# Tuning a nanobody against an archaeal PadR domain

The target is the N-terminal domain-containing protein of an archaeal PadR transcription regulator, possibly just one domain of it. The site spans helices, neighboring strands and loops, mixing aromatic side chains with arginines.

Target sequence: MCDSGNGCHEPQRCRHHMIRTNPERGWTQFLFLRLIHEKPMHGYQIMEELNKRGYLQKDRLEAGSVYTILRRMEHHGLMTSEWEEVADGPDRRVYTVTPEGAQILKEGLEIMLKRKALLDDLASYYRQRFQSTTG

Starting nanobody: QVQLQESGGGLVQPGGSLRLSCAASGSISSDYIMGWYRQAPGKQREQVATILPNGETLYADSVKGRFTISRDNAKNTVYLQMNSLKPEDTAVYYCNAEEPGSKGDQGGSWGQGTQVTVSS

Predicted structure:
């Protein structure tokens, strides 16, 4: 969490730490942590997984933005990367979540569990009071 | 495929300055992520400075305030201005260019390296 001084001196770091208490304020970074925590990935794989899972918002991320976000997350200690040698072609950068990144992900997921319970309750209320055409 | 050539390394006293240059053989667009890495004997290669496509720069904590990365797209050249050099800055410095890909991973090209030695 950022200090309460004259604003956050490193806005991207503050956004990443906000995942701990309010994942929506770092939603893209939260999703990146979730995907890469499952297995190490390079940037194209992350884009492909986001598309497959339907995680993208109505404004899609461009490839350049994905790479820029990953480098910022690495700079702020949420990920590390290594160059993976490939038999034919240039090396590829592969990202792995750090222990700090994993802890931030875990805390964000705990918040999402609490929200799921609330959403379940609200959905039940909607079904009970407003869904007169339910088949 | 971009080929990279570093220059400007050498021997310098503590507190001194050097400017490294990385010349690219082909045109590098503003979409490239350019960077400087260094490797001291017996240590892992570490990221020193990066310049992102939007012009944003990222620095390792150990060099922040002392080193400045810049690029001159007209000359296809990236620079690393190194001020207030310390013995722990002694390393081989490598230039790296990450080419944007439309369908694949962002591939990296490396220079051969230039030696920087900081000693009395």
């Amino acid at each position: 969490m950022c200090d309460s001084g004259n604003g956050c001196h490193e806005p991207q770091r503050c956004r990443h730490h906000m995942i701990r208490t309010n994942p929506e304020r770092g939603w893209t970074q939260f999703l990146f942590l979730r995907l890469i925590h499952e297995k190490p990935m390079h940037g194209y794989q992350i884009m492909e997984e986001l598309n497959k899972r339907g995680y993208l918002q109505k404004d899609r991320l461009e490839a350049g933005s994905v790479y820029t976000i990953l480098r910022r997350m690495e700079h702020h200690g949420l990920m590390t990367s290594e160059w993976e040698e490939v038999a034919d072609g240039p090396d590829r950068r592969v990202y792995t979540v750090t222990p700090e990144g994993a802890q931030i992900l875990k805390e964000g997921l705990e918040i999402m569990l609490k929200r799921k319970a609330l959403l379940d309750d609200l959905a039940s209320y909607y079904r009970q009071r407003f869904q007169s055409t339910t088949g | 495929q971009v080929q990279l050539q570093e220059s400007g390394g050498g021997l310098v006293q503590p507190g001194g300055s050097l400017r490294l240059s990385c010349a690219a053989s082909g045109s590098i667009s503003s979409d490239y992520i350019m960077g400087w890495y260094r490797q001291a004997p017996g240590k892992q290669r570490e990221q020193v400075a990066t310049i992102l496509p939007n012009g944003e720069t990222l620095y390792a904590d150990s060099v922040k305030g002392r080193f400045t990365i810049s690029r001159d797209n007209a000359k296809n050249t990236v620079y690393l201005q190194m001020n207030s050099l310390k013995p722990e800055d002694t390393a081989v410095y490598y230039c790296n260019a990450e080419e944007p890909g439309s369908k694949g991973d962002q591939g990296g090209s490396w220079g051969q390296g230039t030696q920087v030695t900081v000693s009395s």

Nothing here has been assayed: structures and effects on binding are all model predictions. Numbering is sequential along each chain, with no antibody scheme.

At the start, the binder's Ile33 rests against target Tyr67 and Arg71, while its Glu98 forms salt bridges with target Arg71 and Arg93. Each step alters the best design so far, the incumbent.

## 1. N54E

N54E, in CDR2, is a predicted regression from the starting design, which stays. Binder Asn54 only grazes target Arg72. Glutamate might seem a natural partner for arginine, but the variant cannot be placed reliably on the target, so there are no contacts to explain the result.

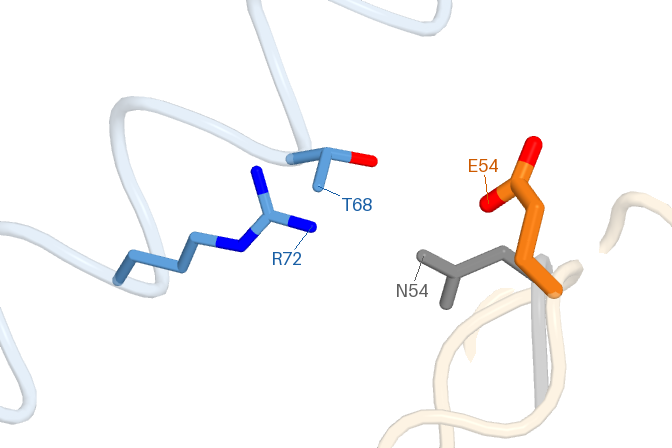
N54E near target Thr68 and Arg72, overlaid on the earlier pose, with the old side chain gray, the new one orange and target residues blue. Throughout, dashed lines are the polar contacts of just the one model drawn; the text follows the consensus of the predictions, so the two can differ.

## 2. P100T and G101V

Predicted affinity improves with P100T and G101V, and both carry forward. Neither CDR3 position had a lasting contact. Now Thr100 leans on target Tyr67, and the Val101 backbone hydrogen-bonds to it. Binder Gln47 also gains a hydrogen bond to target Glu74. Anchoring the loop at Tyr67 probably helps, though the changes share the credit.

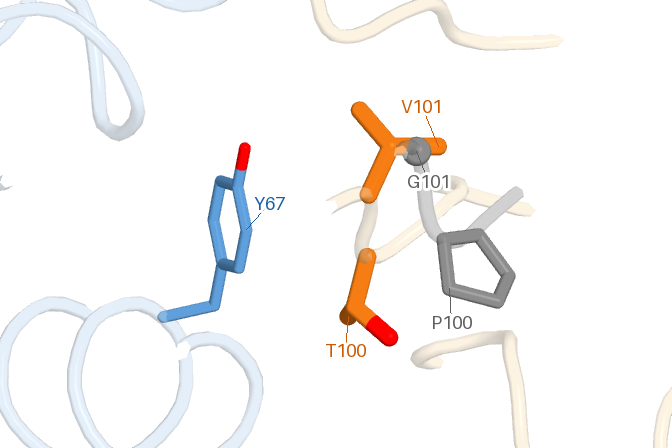
P100T and G101V beside target Tyr67.

## 3. T100P and S102K

For T100P with S102K, the computed verdict is neutral, and the incumbent stays. Restoring proline gives up the contact with target Tyr67, while Lys102 loses serine's faint touch on target Met47 and Ala63. Thr100 may therefore be dispensable, unless the two CDR3 changes offset each other.

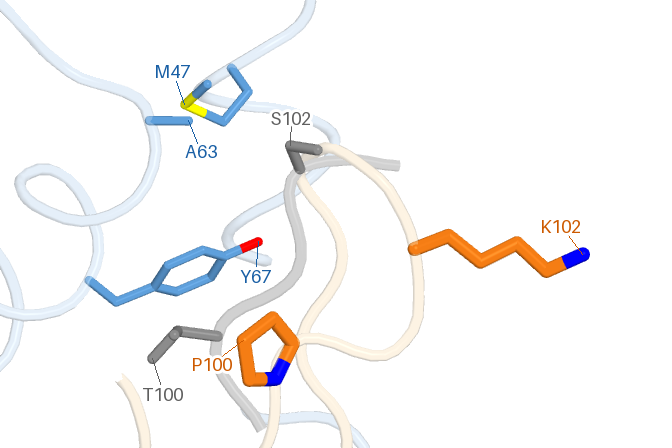
T100P and S102K with target Met47, Ala63 and Tyr67.

## 4. G104P

G104P is a large predicted improvement and joins the incumbent. In CDR3, Gly104 merely brushed target Tyr44, whereas proline settles against it. Framework Trp110 also gains a hydrogen bond to target Asp91. Proline suits aromatic surfaces and restricts the backbone, so it plausibly supplies both a contact and a steadier loop.

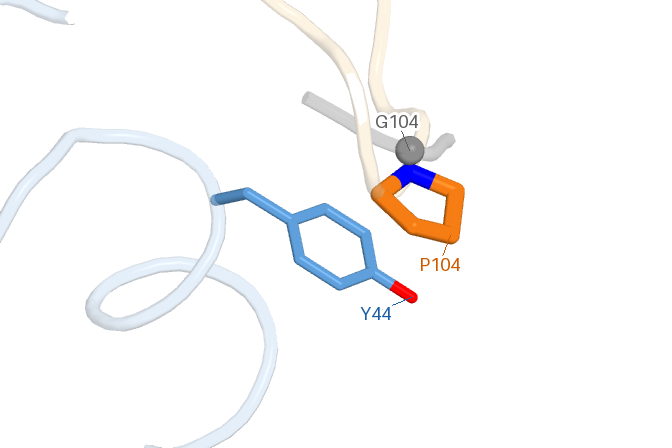
G104P next to target Tyr44.

## 5. L58F and Q106E

Modelled affinity falls sharply with L58F and Q106E, so both are dropped. In CDR2, Phe58 keeps leucine's contact with target His75 and adds Arg72. In CDR3, Glu106 abandons glutamine's place against target Tyr67 and only skims Pro90. The binder's Gln47 loses its bond to target Glu74 too. Leaving Tyr67 may be costly, but neither change is tested alone.

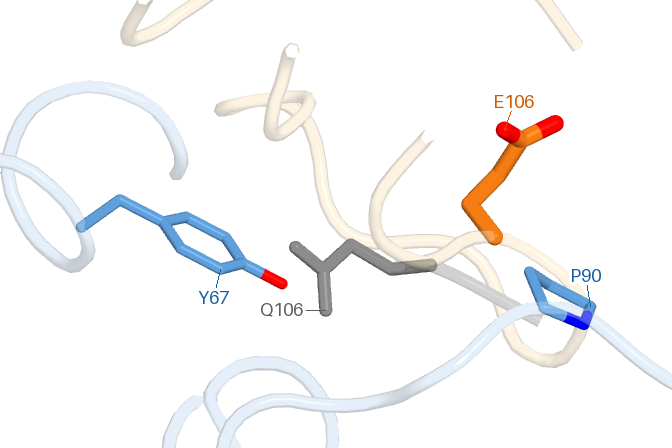
Q106E with target Tyr67 and Pro90.

## 6. P53I and S102Y

P53I with S102Y earns a favorable binding prediction, and both are kept. In CDR2, Ile53 trades proline's glancing contact with target Thr68 for a closer fit at Gly64.

In CDR3, where serine hardly reached the surface, Tyr102 nestles among target Tyr44, Met47, Glu48, Asn51 and Leu56, hydrogen-bonding to Glu48 and Asn51. A broad ring with a polar tip suits this partly greasy, partly polar patch, although this step cannot separate the changes.

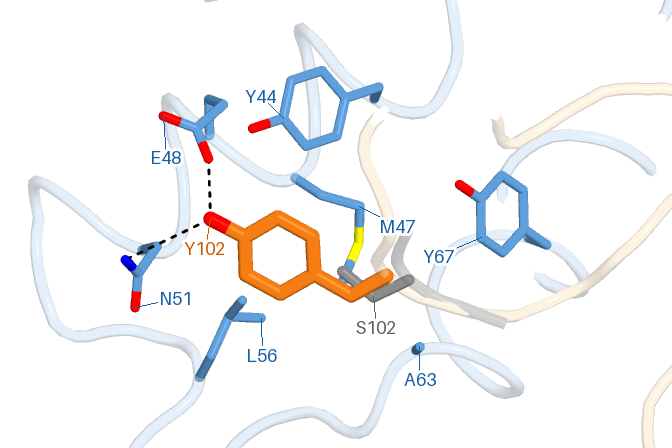
S102Y among target Tyr44, Met47, Glu48, Asn51 and Leu56.

## 7. P104L

P104L is a large predicted regression and is discarded. In the incumbent, Pro104 sits against target Tyr44 and makes a backbone hydrogen bond to target Arg92; leucine holds neither. Binder Val101 loses its bond to target Tyr67, and binder Tyr102 loses part of its seat. Since leucine is also hydrophobic, proline's advantage likely lies in shaping CDR3.

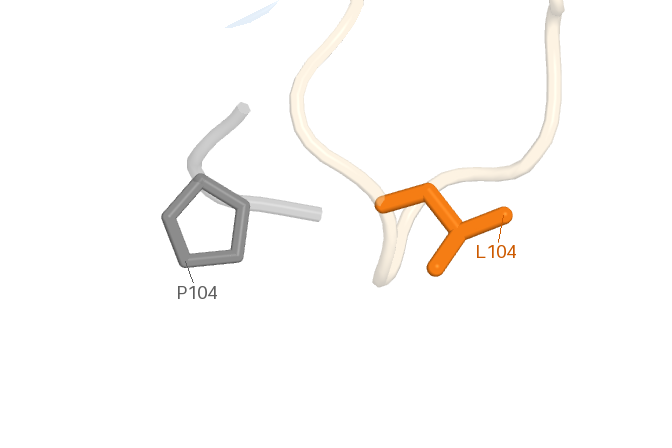
P104L, with the old binder overlaid on the new pose and no target residue near enough to draw.

## 8. Y102G

Expected affinity declines with Y102G, so tyrosine stays. Without a side chain, this CDR3 position gives up its hydrogen bonds to target Glu48 and Asn51 and only grazes Tyr44, Met47 and Ala63. This lone change supports the idea that Tyr102 contributes in its own right.

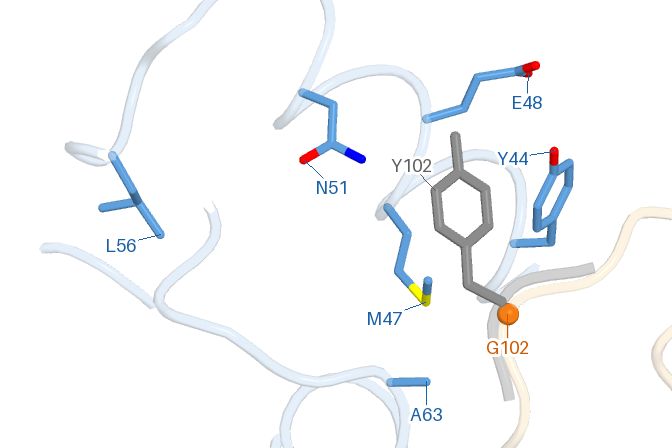
Y102G facing target Tyr44, Met47, Glu48, Asn51 and Leu56.

## 9. I53P and Y102G

For I53P with Y102G, the predicted verdict is unfavorable, and neither is kept. Gly102 again vacates tyrosine's patch, while binder position 53 shifts from target Gly64 to Thr68. The binder's Val101 also loses its bond to target Tyr67. Y102G alone already brings a decline, so the value of Ile53 remains unclear.

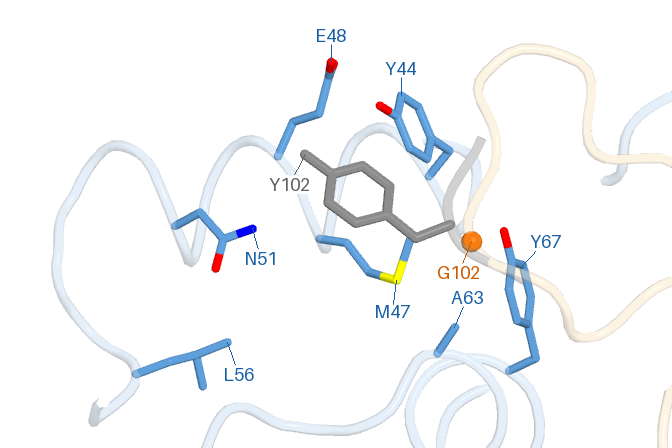
Y102G with target Tyr44, Met47, Glu48, Asn51 and Tyr67.

## 10. I33A and G108D

I33A with G108D is modelled as a major step back, and both are dropped. In CDR1, alanine loses isoleucine's hold on target Tyr67 and Arg71. In CDR3, Asp108 keeps the backbone bond to target Asp91 and adds a hydrogen bond to Trp83 and a salt bridge to Arg93. Meanwhile, binder Tyr37 loses its bond to target Trp83, and binder Gln47 lets go of target Arg71 and Glu74. The new contacts apparently cannot offset the losses, though either change could be responsible.

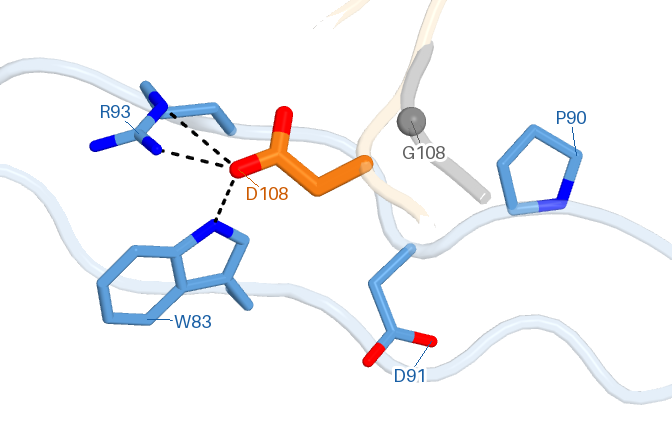
G108D near target Trp83, Pro90, Asp91 and Arg93.

## 11. N96R and E98I

Predicted affinity drops steeply with N96R and E98I, and the incumbent stands. Both original CDR3 residues lie against target Trp83, and Glu98 pairs with target Arg71 and Arg93. The variant has no dependable modelled position. Removing an acid and adding a base beside those arginines is a plausible cause, but the effects cannot be separated.

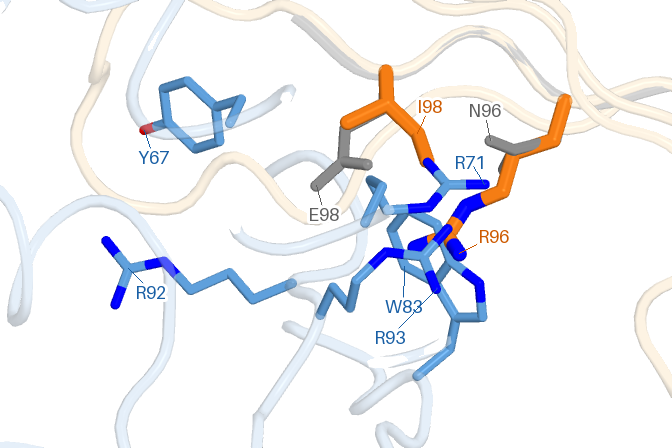
N96R and E98I overlaid on the earlier pose, near target Arg71, Trp83 and Arg93.

## 12. N54D

For N54D, the computed verdict is neutral, so asparagine stays. Aspartate turns a faint CDR2 contact with target Arg72 into a salt bridge, perhaps gaining little because it must shed water to do so. Given this result, negative charge alone is unlikely to explain step 1, although that used an earlier design.

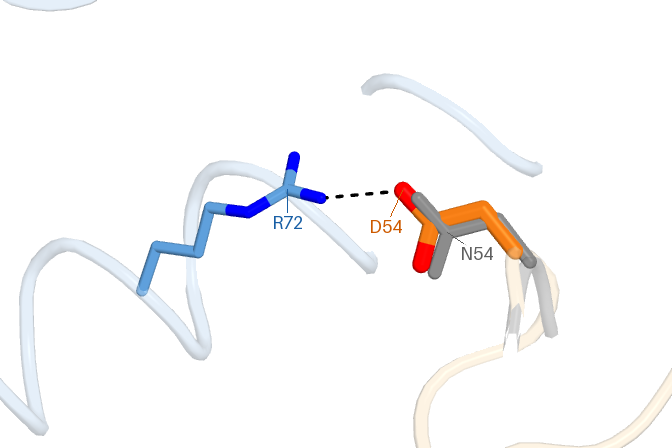
N54D beside target Arg72.

## 13. E99P and D105G

E99P with D105G is a large predicted regression, and neither survives. Before and after, these CDR3 positions only brush target Tyr67 and Pro90, respectively. The losses appear nearby: binder Val101 releases target Tyr67, and binder Tyr102 slips from target Met47 and Glu48. Moving rigidity and flexibility around probably distorts the loop.

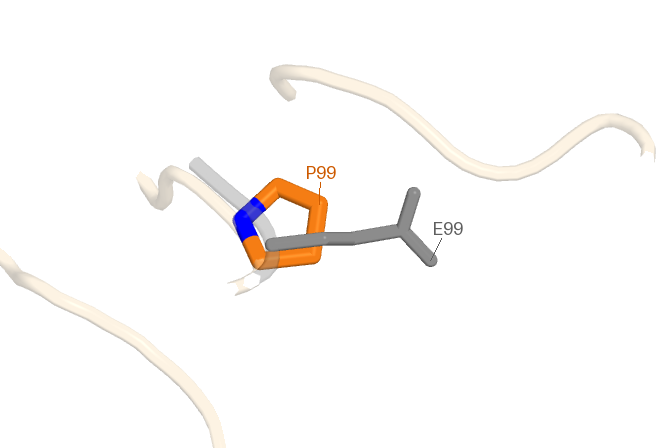
E99P, with no target residue close enough to show.

## 14. D31N

Expected affinity holds level with D31N, and the incumbent is unchanged. Neither aspartate nor asparagine makes a persistent target contact from this CDR1 position, which likely explains why the charge matters so little.

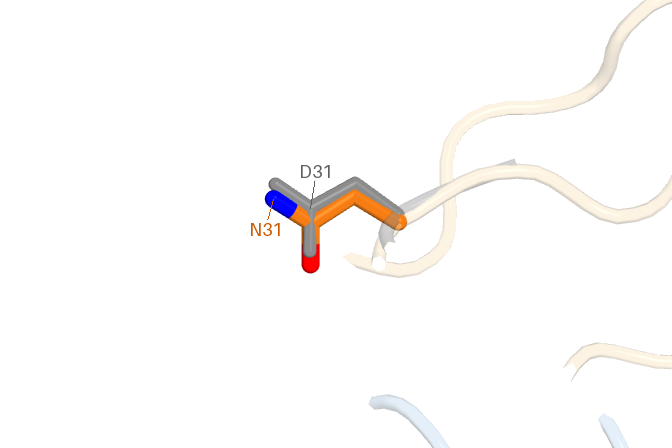
D31N, with no target residue within drawing range.

## 15. L58I

The binding prediction for L58I is neutral, so leucine remains. Both side chains rest against target His75. Binder Gln47 loses its bond to target Glu74, while binder Glu56 sits closer against target Arg72. This CDR2 position seems to accept either branched hydrophobic shape.

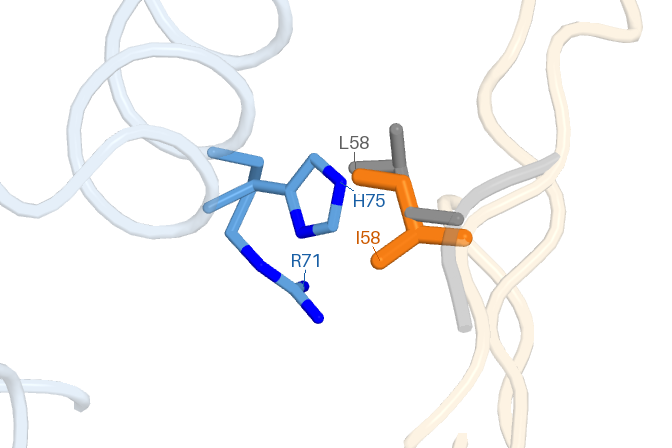
L58I with target Arg71 and His75.

## 16. I33L and D105N

I33L with D105N is a predicted regression, and both are set aside. In CDR1, leucine keeps isoleucine's contact with target Tyr67 but misses Arg71, from which binder Leu52 also withdraws. In CDR3, Asn105 skims target Pro90 just as aspartate did. The contacts point toward isoleucine's shape, but the lost charge could matter too.

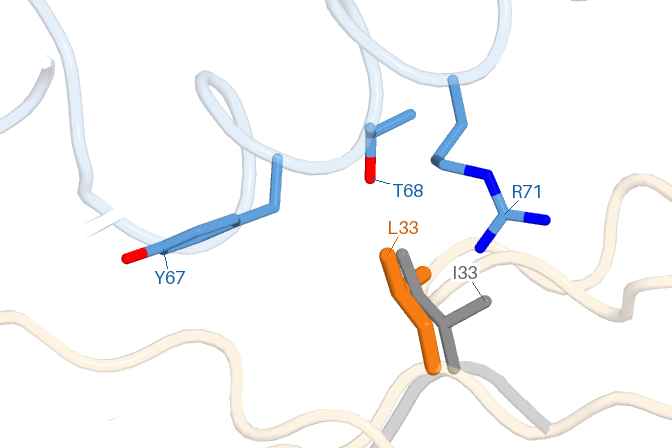
I33L beside target Tyr67, Thr68 and Arg71.

## 17. Y102M and Q106W

Modelled affinity declines heavily with Y102M and Q106W, so the incumbent stays. Met102 lies against target Met47 and Ala63 but lacks tyrosine's hydrogen bonds. Trp106 extends glutamine's contact with target Tyr67 to Gly43 and Tyr44, while binder Val101 loses its bond to Tyr67. Extra hydrophobic bulk in CDR3 seems a poor substitute for those polar links.

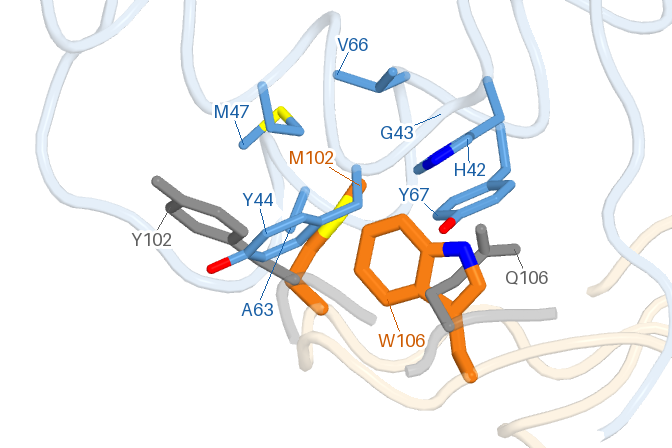
Y102M and Q106W among target Gly43, Tyr44, Met47, Ala63 and Tyr67.

## 18. V101I and P104M

For V101I with P104M, the predicted verdict is strongly unfavorable, and both are dropped. Neither new CDR3 residue stays in contact: position 101 loses target Tyr67, and position 104 loses target Tyr44 and Arg92. Binder Tyr102 also slips from target Tyr44 and Glu48. The resemblance to step 7 suggests that losing proline matters, though V101I may contribute.

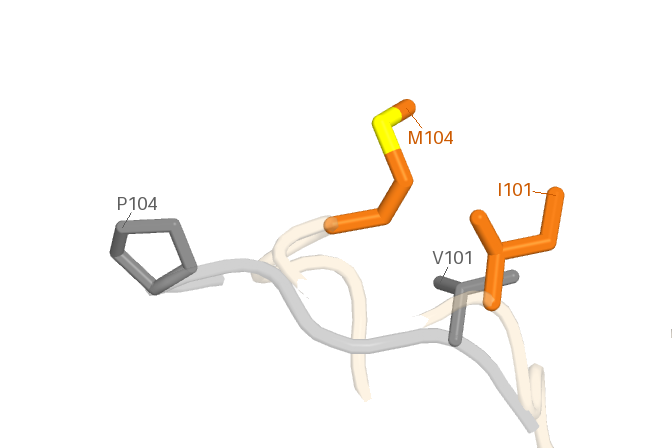
V101I and P104M, with the old binder overlaid on the new pose and no target residue near enough to draw.

## The resulting design

The best design comes from step 6 and carries P53I, P100T, G101V, S102Y and G104P. It is predicted to bind far better than the start, with a confidently modelled interface.

Final sequence: QVQLQESGGGLVQPGGSLRLSCAASGSISSDYIMGWYRQAPGKQREQVATILINGETLYADSVKGRFTISRDNAKNTVYLQMNSLKPEDTAVYYCNAEETVYKPDQGGSWGQGTQVTVSS

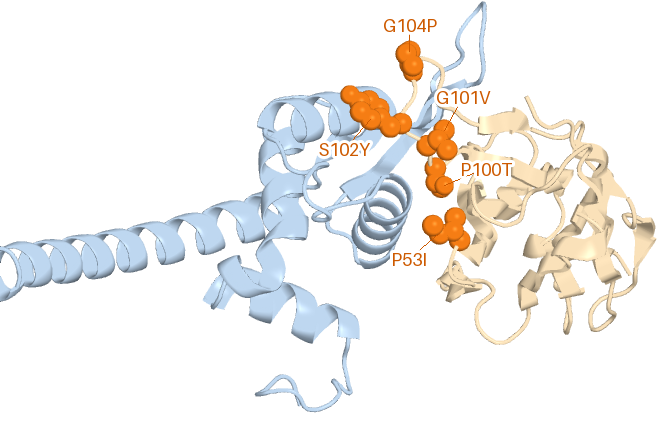
The final complex, with the target pale blue, the binder pale orange and side chains that differ from the start as orange spheres.

## What this target wants

The predictions favor a well-shaped CDR3. The clearest evidence is for proline at binder position 104, against target Tyr44, and tyrosine at 102, offering both a ring and hydrogen bonds to the patch around target Met47, Glu48 and Asn51. The binder's Val101 backbone and Gln106 help hold target Tyr67.

With less direct evidence, they favor keeping binder Ile33 against target Tyr67 and Arg71, an acid at binder position 98 for target Arg71 and Arg93, and leucine or isoleucine at binder position 58 for target His75. The framework's Tyr37 and Trp110 engage the target strands around Trp83 and Asp91.

The predictions argue against replacing Pro104, stripping Tyr102, making the binder more positive near the target's arginines, or disturbing the CDR3 backbone even where it hardly meets the target. An added salt bridge or a larger side chain does not by itself promise better predicted binding.